Designing a helical minibinder for a bacterial DUF3135 protein

The site on this bacterial DUF3135 domain-containing protein mixes greasy and charged chemistry. Tryptophans, leucines and a phenylalanine lie among acidic side chains and arginines, so a binder has to cover nonpolar surface while accommodating charges of both signs. All structures and binding effects here are model predictions, and experiments could show something different.

Target sequence: MPKSSKRRDLPDESELAVNPSVWLRWYEQHLRQVHQEWAQRRRVAREDLELLLFDRSDLERTLKGLPNALSPAERRKLAKLDETLKQLAPAIRAAIPDLAEMRKSLDIPQSHWWWFLPEERTEG

Starting binder: SEEDETFERLAFMSRYVIERIGEATGDPALEDELGRALAEVLESGSLSALKKFYREIKEIEHRALAAQ

This is the structural model for those sequences.
């Protein structure tokens, strides 16, 4: 069985569970697709936006366990991606009108600000 | 293709999430049920169905973690 054919884009399960860089890559890829769709069509499927919210929460969970795992460049990338996510607030409001009920039923912590974007506009 | 890559990633992520649900709930019957449901979705080959399935198991995972 040749090992040279290994699939570099399919992380090992143990790496996925604890590797913030893997979660950052997943977040980046999905966010870029959704943002492009929003920019072009002004309509994005609800499940795509829900996946983004969960992806960002998963990334945050891994970062709390490994706060130094992201390089300075990766942290700068995350900050840029988060600004892109904030631009999707109108899309989230349109596609997930029950977001407040959803996050309450899931007991989403206040620190996961991305679940509160349609509601949180007092800070710039 | 980009869609094929996304499908493979979501399939892998779904298995991970199901494992986390089993761990969090201590319920191997639930884990097995979700694994069978995943297998049916994967057999369909539908990226849309897989995205909806993934969203559903993420809700289950979050509720299980919140109950701890």
């Amino acid at each position: 069985m040749p090992k040279s054919s290994k699939r570099r884009d399919l992380p090992d399960e143990s790496e996925l569970a604890v590797n913030p860089s893997v979660w950052l890559r997943w977040y980046e890829q999905h966010l870029r697709q959704v943002h492009q769709e929003w920019a072009q069509r002004r309509r994005v499927a609800r499940e795509d936006l829900e996946l983004l919210l969960f992806d960002r929460s998963d990334l945050e969970r891994t970062l709390k366990g490994l706060p130094n795992a992201l390089s300075p460049a990766e942290r700068r990338k995350l900050a840029k991606l988060d600004e892109t996510l904030k631009q999707l607030a109108p899309a989230i409001r349109a596609a997930i009108p029950d977001l407040a009920e959803m996050r309450k039923s899931l007991d989403i912590p206040q620190s996961h600000w991305w679940w509160f974007l349609p509601e949180e506009r007092t800070e710039g | 293709s980009e869609e094929d890559e996304t499908f493979e990633r979501l399939a892998f992520m779904s298995r991970y999430v199901i494992e986390r649900i089993g761990e969090a709930t201590g319920d191997p019957a639930l884990e097995d049920e979700l694994g069978r449901a995943l297998a049916e979705v994967l057999e369909s080959g539908s990226l849309s169905a897989l995205k909806k399935f993934y969203r559903e198991i993420k809700e289950i995972e979050h509720r299980a973690l919140a109950a701890q």

The 68-residue binder meets the target with its first and third helices. Helix 1 lies along target P11, L16, W23 and W26, while helix 3 runs past target E50, L51, F54 and L106. Each round changes the baseline, the best design so far. Substitutions are always in the binder.

Round 1 combines E5D, R20A and K52A, which together are predicted to be harmless. In helix 1, A20 removes both the packing and the like-charge encounter of binder R20 with target R61, and D5 gives up a faint touch on target Q29. In helix 3, A52 only grazes target E47, where lysine packed. These contacts may matter little, or losses and gains may cancel. The baseline stays.

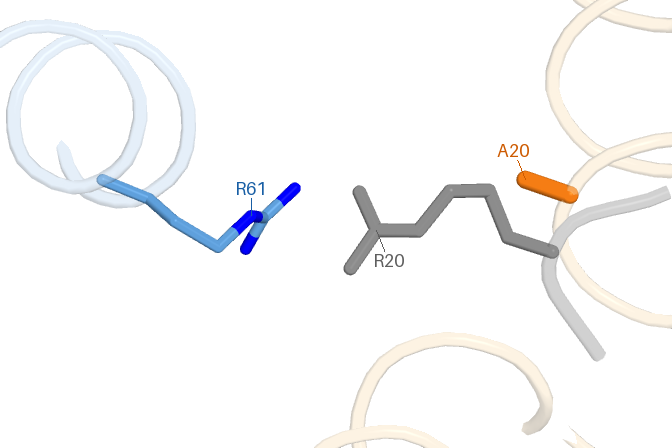
R20A beside target R61, with the old side chain in gray, the new one in orange and target residues in blue. Dashes in these pictures mark polar contacts in a single prediction; a bond that most other predictions lack is treated as absent in the text.

Round 2 tries R20W, Y54H, K58Y and R63Y, and the variant is far less likely to bind, by the model. It finds no reliable placement, so its contacts cannot be read. In the baseline, binder Y54 packs on target L51, and binder K58 lies on target F54 while pairing with target D58. Disturbing these helix 3 contacts is a plausible cause, though the aromatics at 20 and 63 could also contribute.

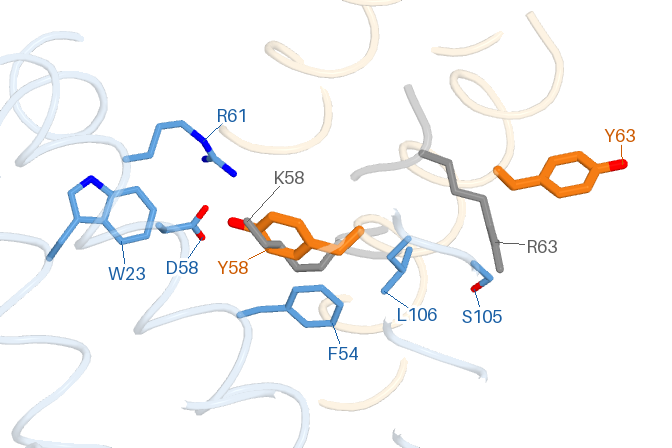
K58Y and R63Y, with the variant laid onto the earlier pose, near target F54, D58, R61, S105 and L106.

In round 3, E8R leaves the prediction essentially unchanged. The helix 1 glutamate only brushes target L10, and arginine finds no lasting partner. Binder E2 also loses its hydrogen bond to target Q33, which suggests that neither contact is essential. The substitution is not kept.

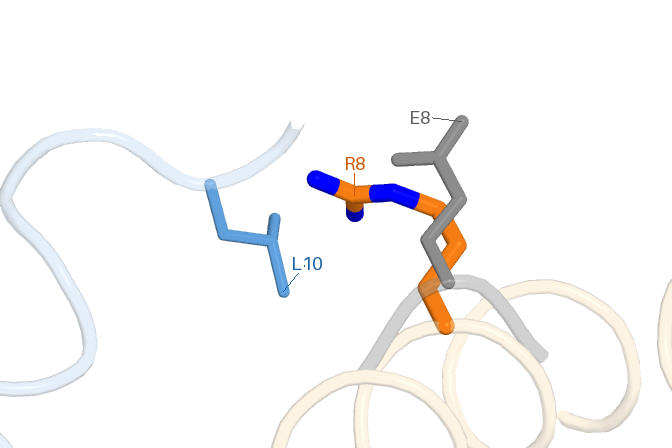
E8R near target L10.

Round 4 makes another charge reversal, E59R, and comes out level with the baseline. The helix 3 glutamate packs on target L106, whereas arginine packs on target M102 and forms a salt bridge with target E50. It also approaches target R46, whose positive charge may offset the gain. E59 stays.

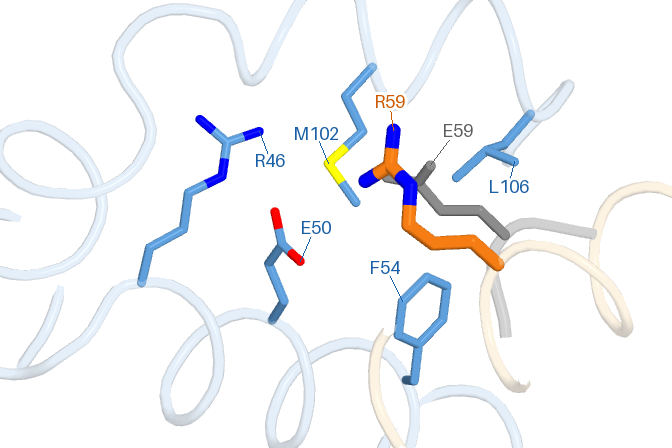
E59R among target R46, E50, F54, M102 and L106.

Round 5 brings F12E, Y16E, K58E and E59L, a set predicted to impair binding severely. No dependable complex emerges. Binder F12 and Y16 had packed on target P11 and A17, and binder K58 had paired with target D58. Replacing rings with carboxylates and turning an acid toward an acid are both likely liabilities, but the effect of leucine at 59 cannot be separated from them.

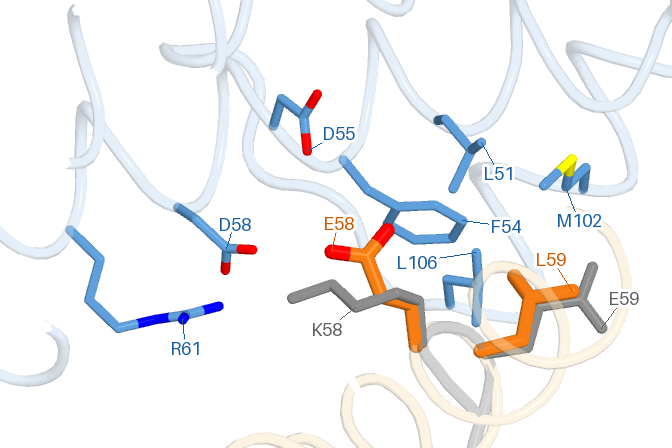
E59L and K58E, with the variant laid onto the earlier pose, near target F54, D55, D58, R61 and L106.

Round 6 tests E2D, F12M, E61R and A66I, with no appreciable predicted effect. Methionine takes over the packing on target P11, so position 12 seems not to need a ring. Binder R61 gains a salt bridge to target D58, the shorter D2 loses the hydrogen bond to target Q33, and I66 only skims target L106 and D107. Further polar contacts form from binder Y54 and K58 to target D55, yet bring no net gain, and the baseline is retained.

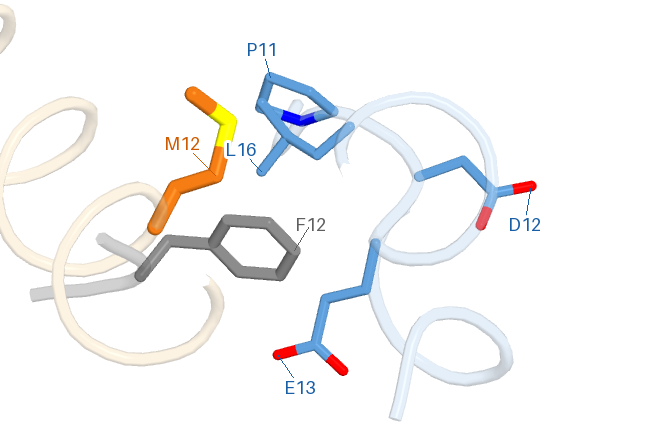
F12M beside target P11, D12, E13 and L16.

Round 7 introduces R9Q, E56D and E59I, and the design comes out far ahead in the prediction. In helix 1, glutamine keeps the packing on target W26 and hydrogen-bonds to that residue, where arginine bonded to target Q29. In helix 3, isoleucine replaces glutamate against target L106, plausibly a better match because no charge has to sit against the leucine. Position 56 has no stable contact before or after. Credit cannot be divided, and all three substitutions enter the baseline.

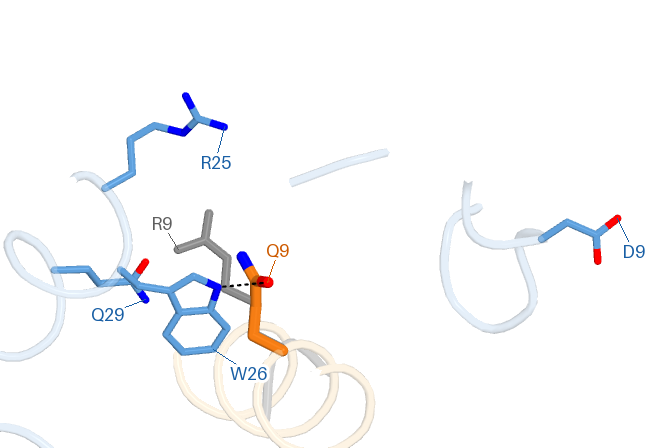
R9Q near target R25, W26 and Q29.

Round 8 makes the single substitution F12P, which is predicted to improve binding greatly. In the current baseline, the phenylalanine packs on target L10, E13 and L16, while proline only grazes target P11, E13 and L16. Nearby, binder T6, M13 and R15 gain packing on target W26, L16 and E13 respectively, although binder Q9 loses its hydrogen bond to target W26. Proline usually strains a helix, and its own contacts do not explain the gain. Removing the ring may let helix 1 settle differently. P12 is carried forward.

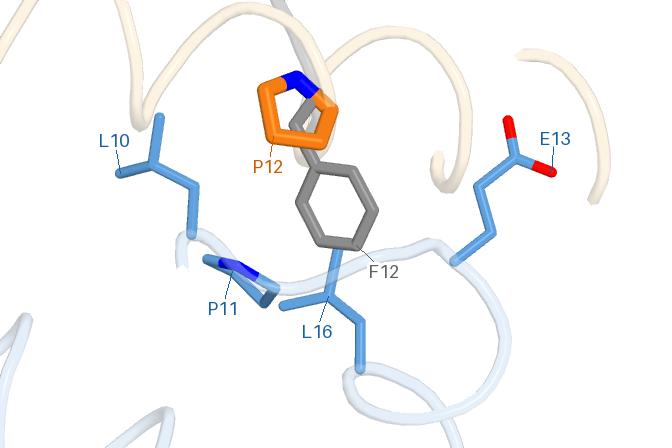
F12P beside target L10, P11, E13 and L16.

In round 9, I59W is predicted to be very harmful. Isoleucine packs on target L106, while tryptophan spreads over target E50, F54, M102 and L106 and hydrogen-bonds to that glutamate. However, the binder shifts, and its M13 and R15 lose their packing on target L16 and E13. The rigid indole apparently fits only by displacing helix 1, so richer local contact makes a poorer complex. I59 stays.

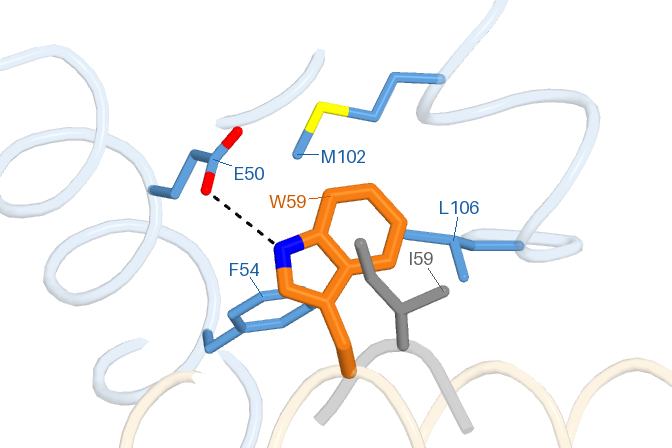
I59W among target E50, F54, M102 and L106.

Round 10 combines E5R, E19Y, K52E and R55K, and falls far behind in the prediction. The binder moves on the target. Position 5 trades a salt bridge with target R7 for a like-charge approach to target R25, and position 52 leaves target E47. Lysine at 55 pairs with target D48, where arginine paired with target E50. Y19 escapes the repulsion from target E13 and packs on target L10, but binder T6 and Q9 come off target W26. The altered charges may favor a poorer alignment, and none of the four is kept.

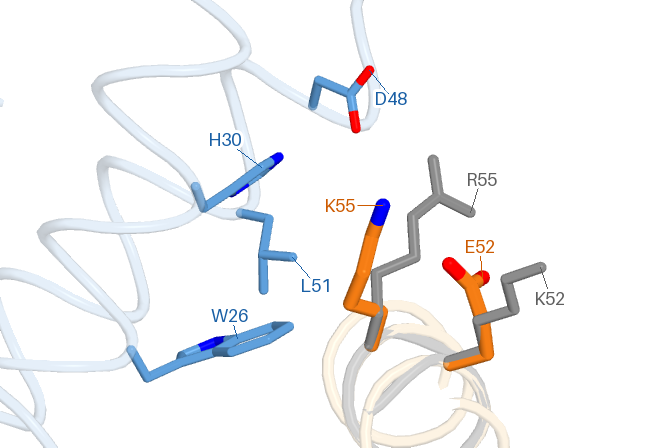
R55K and K52E, with the old binder laid onto the new pose, near target W26, H30, D48 and L51.

Round 11 tests R55M alone, and the model finds binding much less likely. Methionine preserves the helix 3 packing on target E50 and L51, adds target F54 and removes the like-charge approach to target R46. It cannot form the salt bridge with target E50, however, and binder K51 also loses its packing on target D48 and L51. The arginine's charge pairing appears to be worth more than the extra nonpolar contact, so R55 remains.

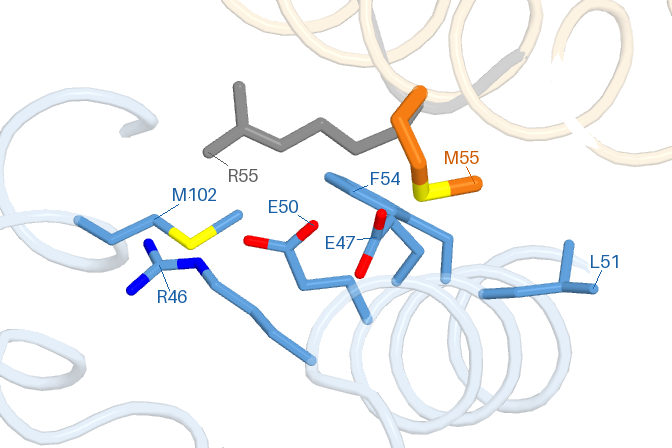
R55M among target R46, E47, E50, L51 and F54.

Round 12 removes a hydroxyl with Y54F, and this is predicted to impair binding sharply. Both rings pack on target L51, and the tyrosine has no steady hydrogen bond to the target in the baseline, so the direct contacts leave the loss unexplained. Binder Y54 does bond to target D55 in rounds 6 and 9, hinting that the hydroxyl suits this polar neighborhood. New salt bridges from binder K58 and E61 do not compensate, and the tyrosine stays.

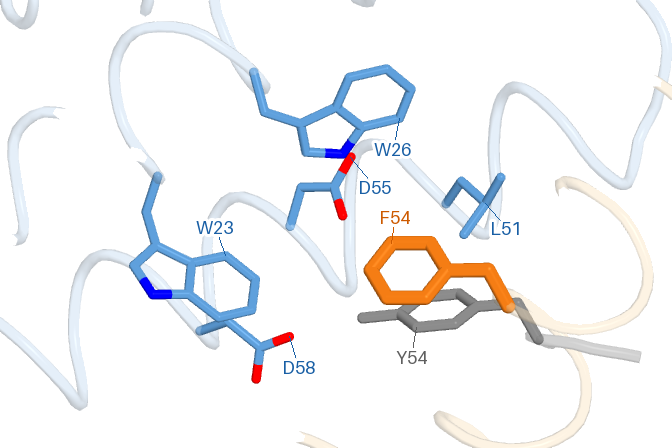
Y54F near target W23, W26, L51, D55 and D58.

Round 13 tries M13Q, E19R and H62Y, which together come out behind in the prediction. Glutamine keeps methionine's packing on target W23 and W26 but loses target L16. R19 avoids the like-charge approach to target E13, yet only brushes target S14, and binder R15 slips off target E13. In helix 3, tyrosine extends histidine's packing on target F54 and L106 to target R61 and I108. The losses in helix 1 may outweigh that wider coverage. The baseline is unchanged.

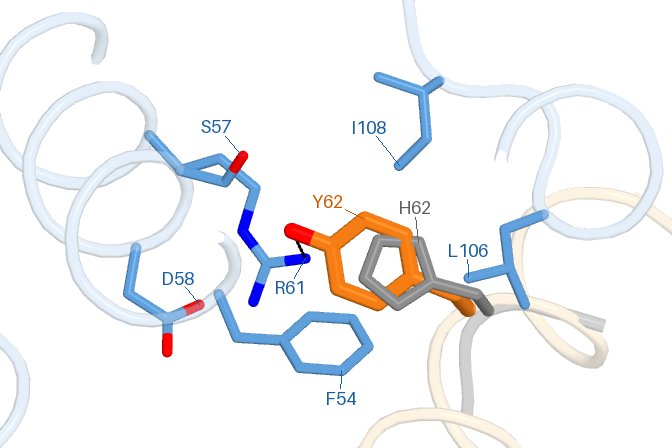
H62Y among target F54, D58, R61, L106 and I108.

Round 14 applies L10Y, M13W, R15T and K58F, and the set is predicted to be strongly harmful. Y10 keeps target W26 and adds a hydrogen bond to target H30, while W13 keeps both target tryptophans but exchanges target L16 for V22. T15 no longer reaches target E13. F58 packs on target F54 and D58, without lysine's salt bridge to the aspartate. The binder shifts, perhaps to make room for the added rings, and the variant is set aside.

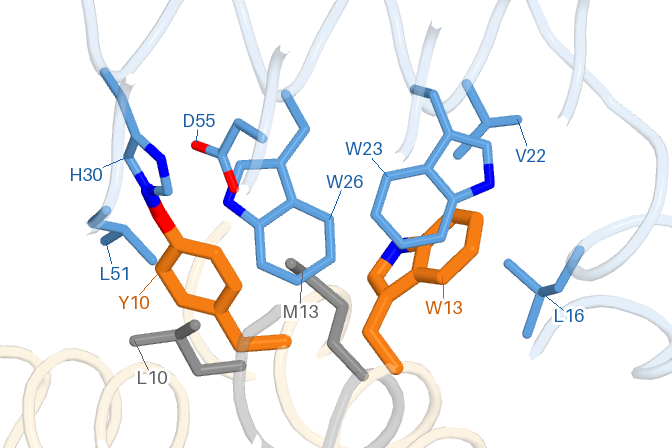
M13W and L10Y near target L16, V22, W23, W26 and H30.

Round 15 combines P12I, M13K, H62Y and A66L, and is predicted to improve binding. Where proline made only glancing contact, isoleucine packs on target L10, P11, E13, L16 and W26. Lysine at 13 lies against target W23 and W26 and ends in a salt bridge with target D55. Like glutamine in round 13 it gives up target L16, but it gains a charge partner, and binder I12 now covers that leucine. In helix 3, Y62 adds target I108, and L66 packs on target L106 and D107, which alanine hardly reached. Since H62Y also appears in a losing set, its own value is uncertain. All four join the baseline.

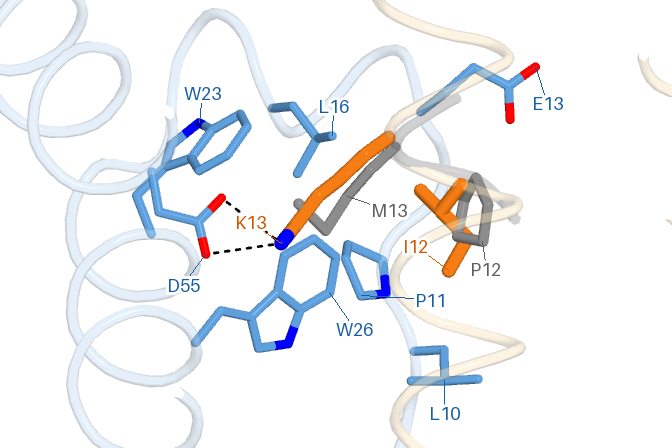
M13K and P12I among target L10, P11, L16, W23, W26 and D55.

Round 16 makes R55D, Y62F and R63S, and the result is far less likely to bind, by the model. The binder adopts a different pose. Position 55 moves from target E50 to L16, position 62 leaves target F54, L106 and I108 for P11 and W26, and position 63 grazes target L10 in place of S105. An aspartate facing target E50 would turn attraction into repulsion, which fits round 11, although the other two substitutions may contribute. The set is rejected.

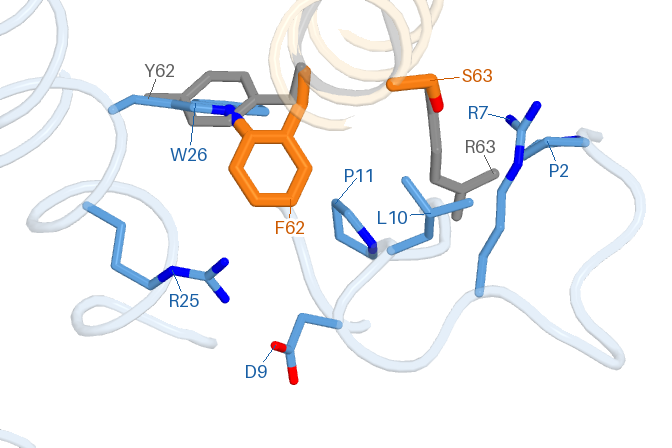
Y62F and R63S, with the old binder laid onto the new pose, near target L10, P11, R25 and W26.

The best design is the one from round 15. It carries R9Q, F12I, M13K, E56D, E59I, H62Y and A66L relative to the start, comes out far ahead of it in the prediction, and has a confidently modelled interface.

Final binder: SEEDETFEQLAIKSRYVIERIGEATGDPALEDELGRALAEVLESGSLSALKKFYRDIKIIEYRALLAQ

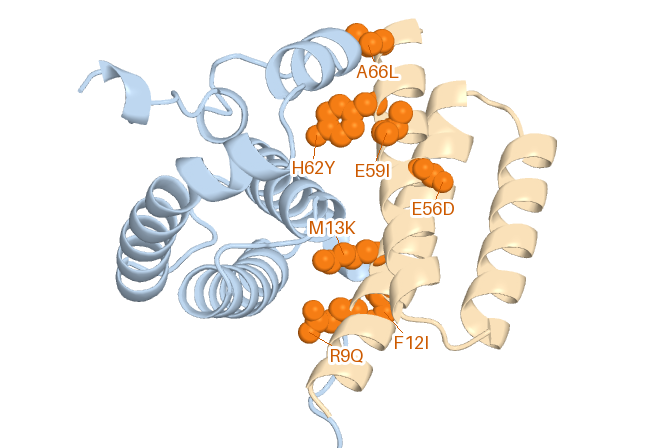
The final complex, with the target in pale blue, the binder in pale orange and side chains that differ from the start as orange spheres.

On helix 1, the predictions favor glutamine at 9 against target W26, a compact nonpolar residue at 12 by target P11 and L16, and a long, flexible side chain at 13 across target W23 and W26, with lysine also reaching target D55. Binder Y16 adds cover over target L16, A17 and W23.

On helix 3, they favor tyrosine at 54 on target L51 and arginine at 55 paired with target E50, both supported by single substitutions. Lysine at 58, paired with target D58, is supported only by combined changes. The patch around target L106 is best served by I59, Y62 and L66, each adopted as part of a group.

The predictions argue against tryptophan at 59, loss of the hydroxyl at 54 and loss of the arginine at 55. Less certainly, they disfavor acids at 12, 16 and 58 and several added rings at once. Extra contacts are no gain in themselves, and the favored designs add them while keeping both helices in place.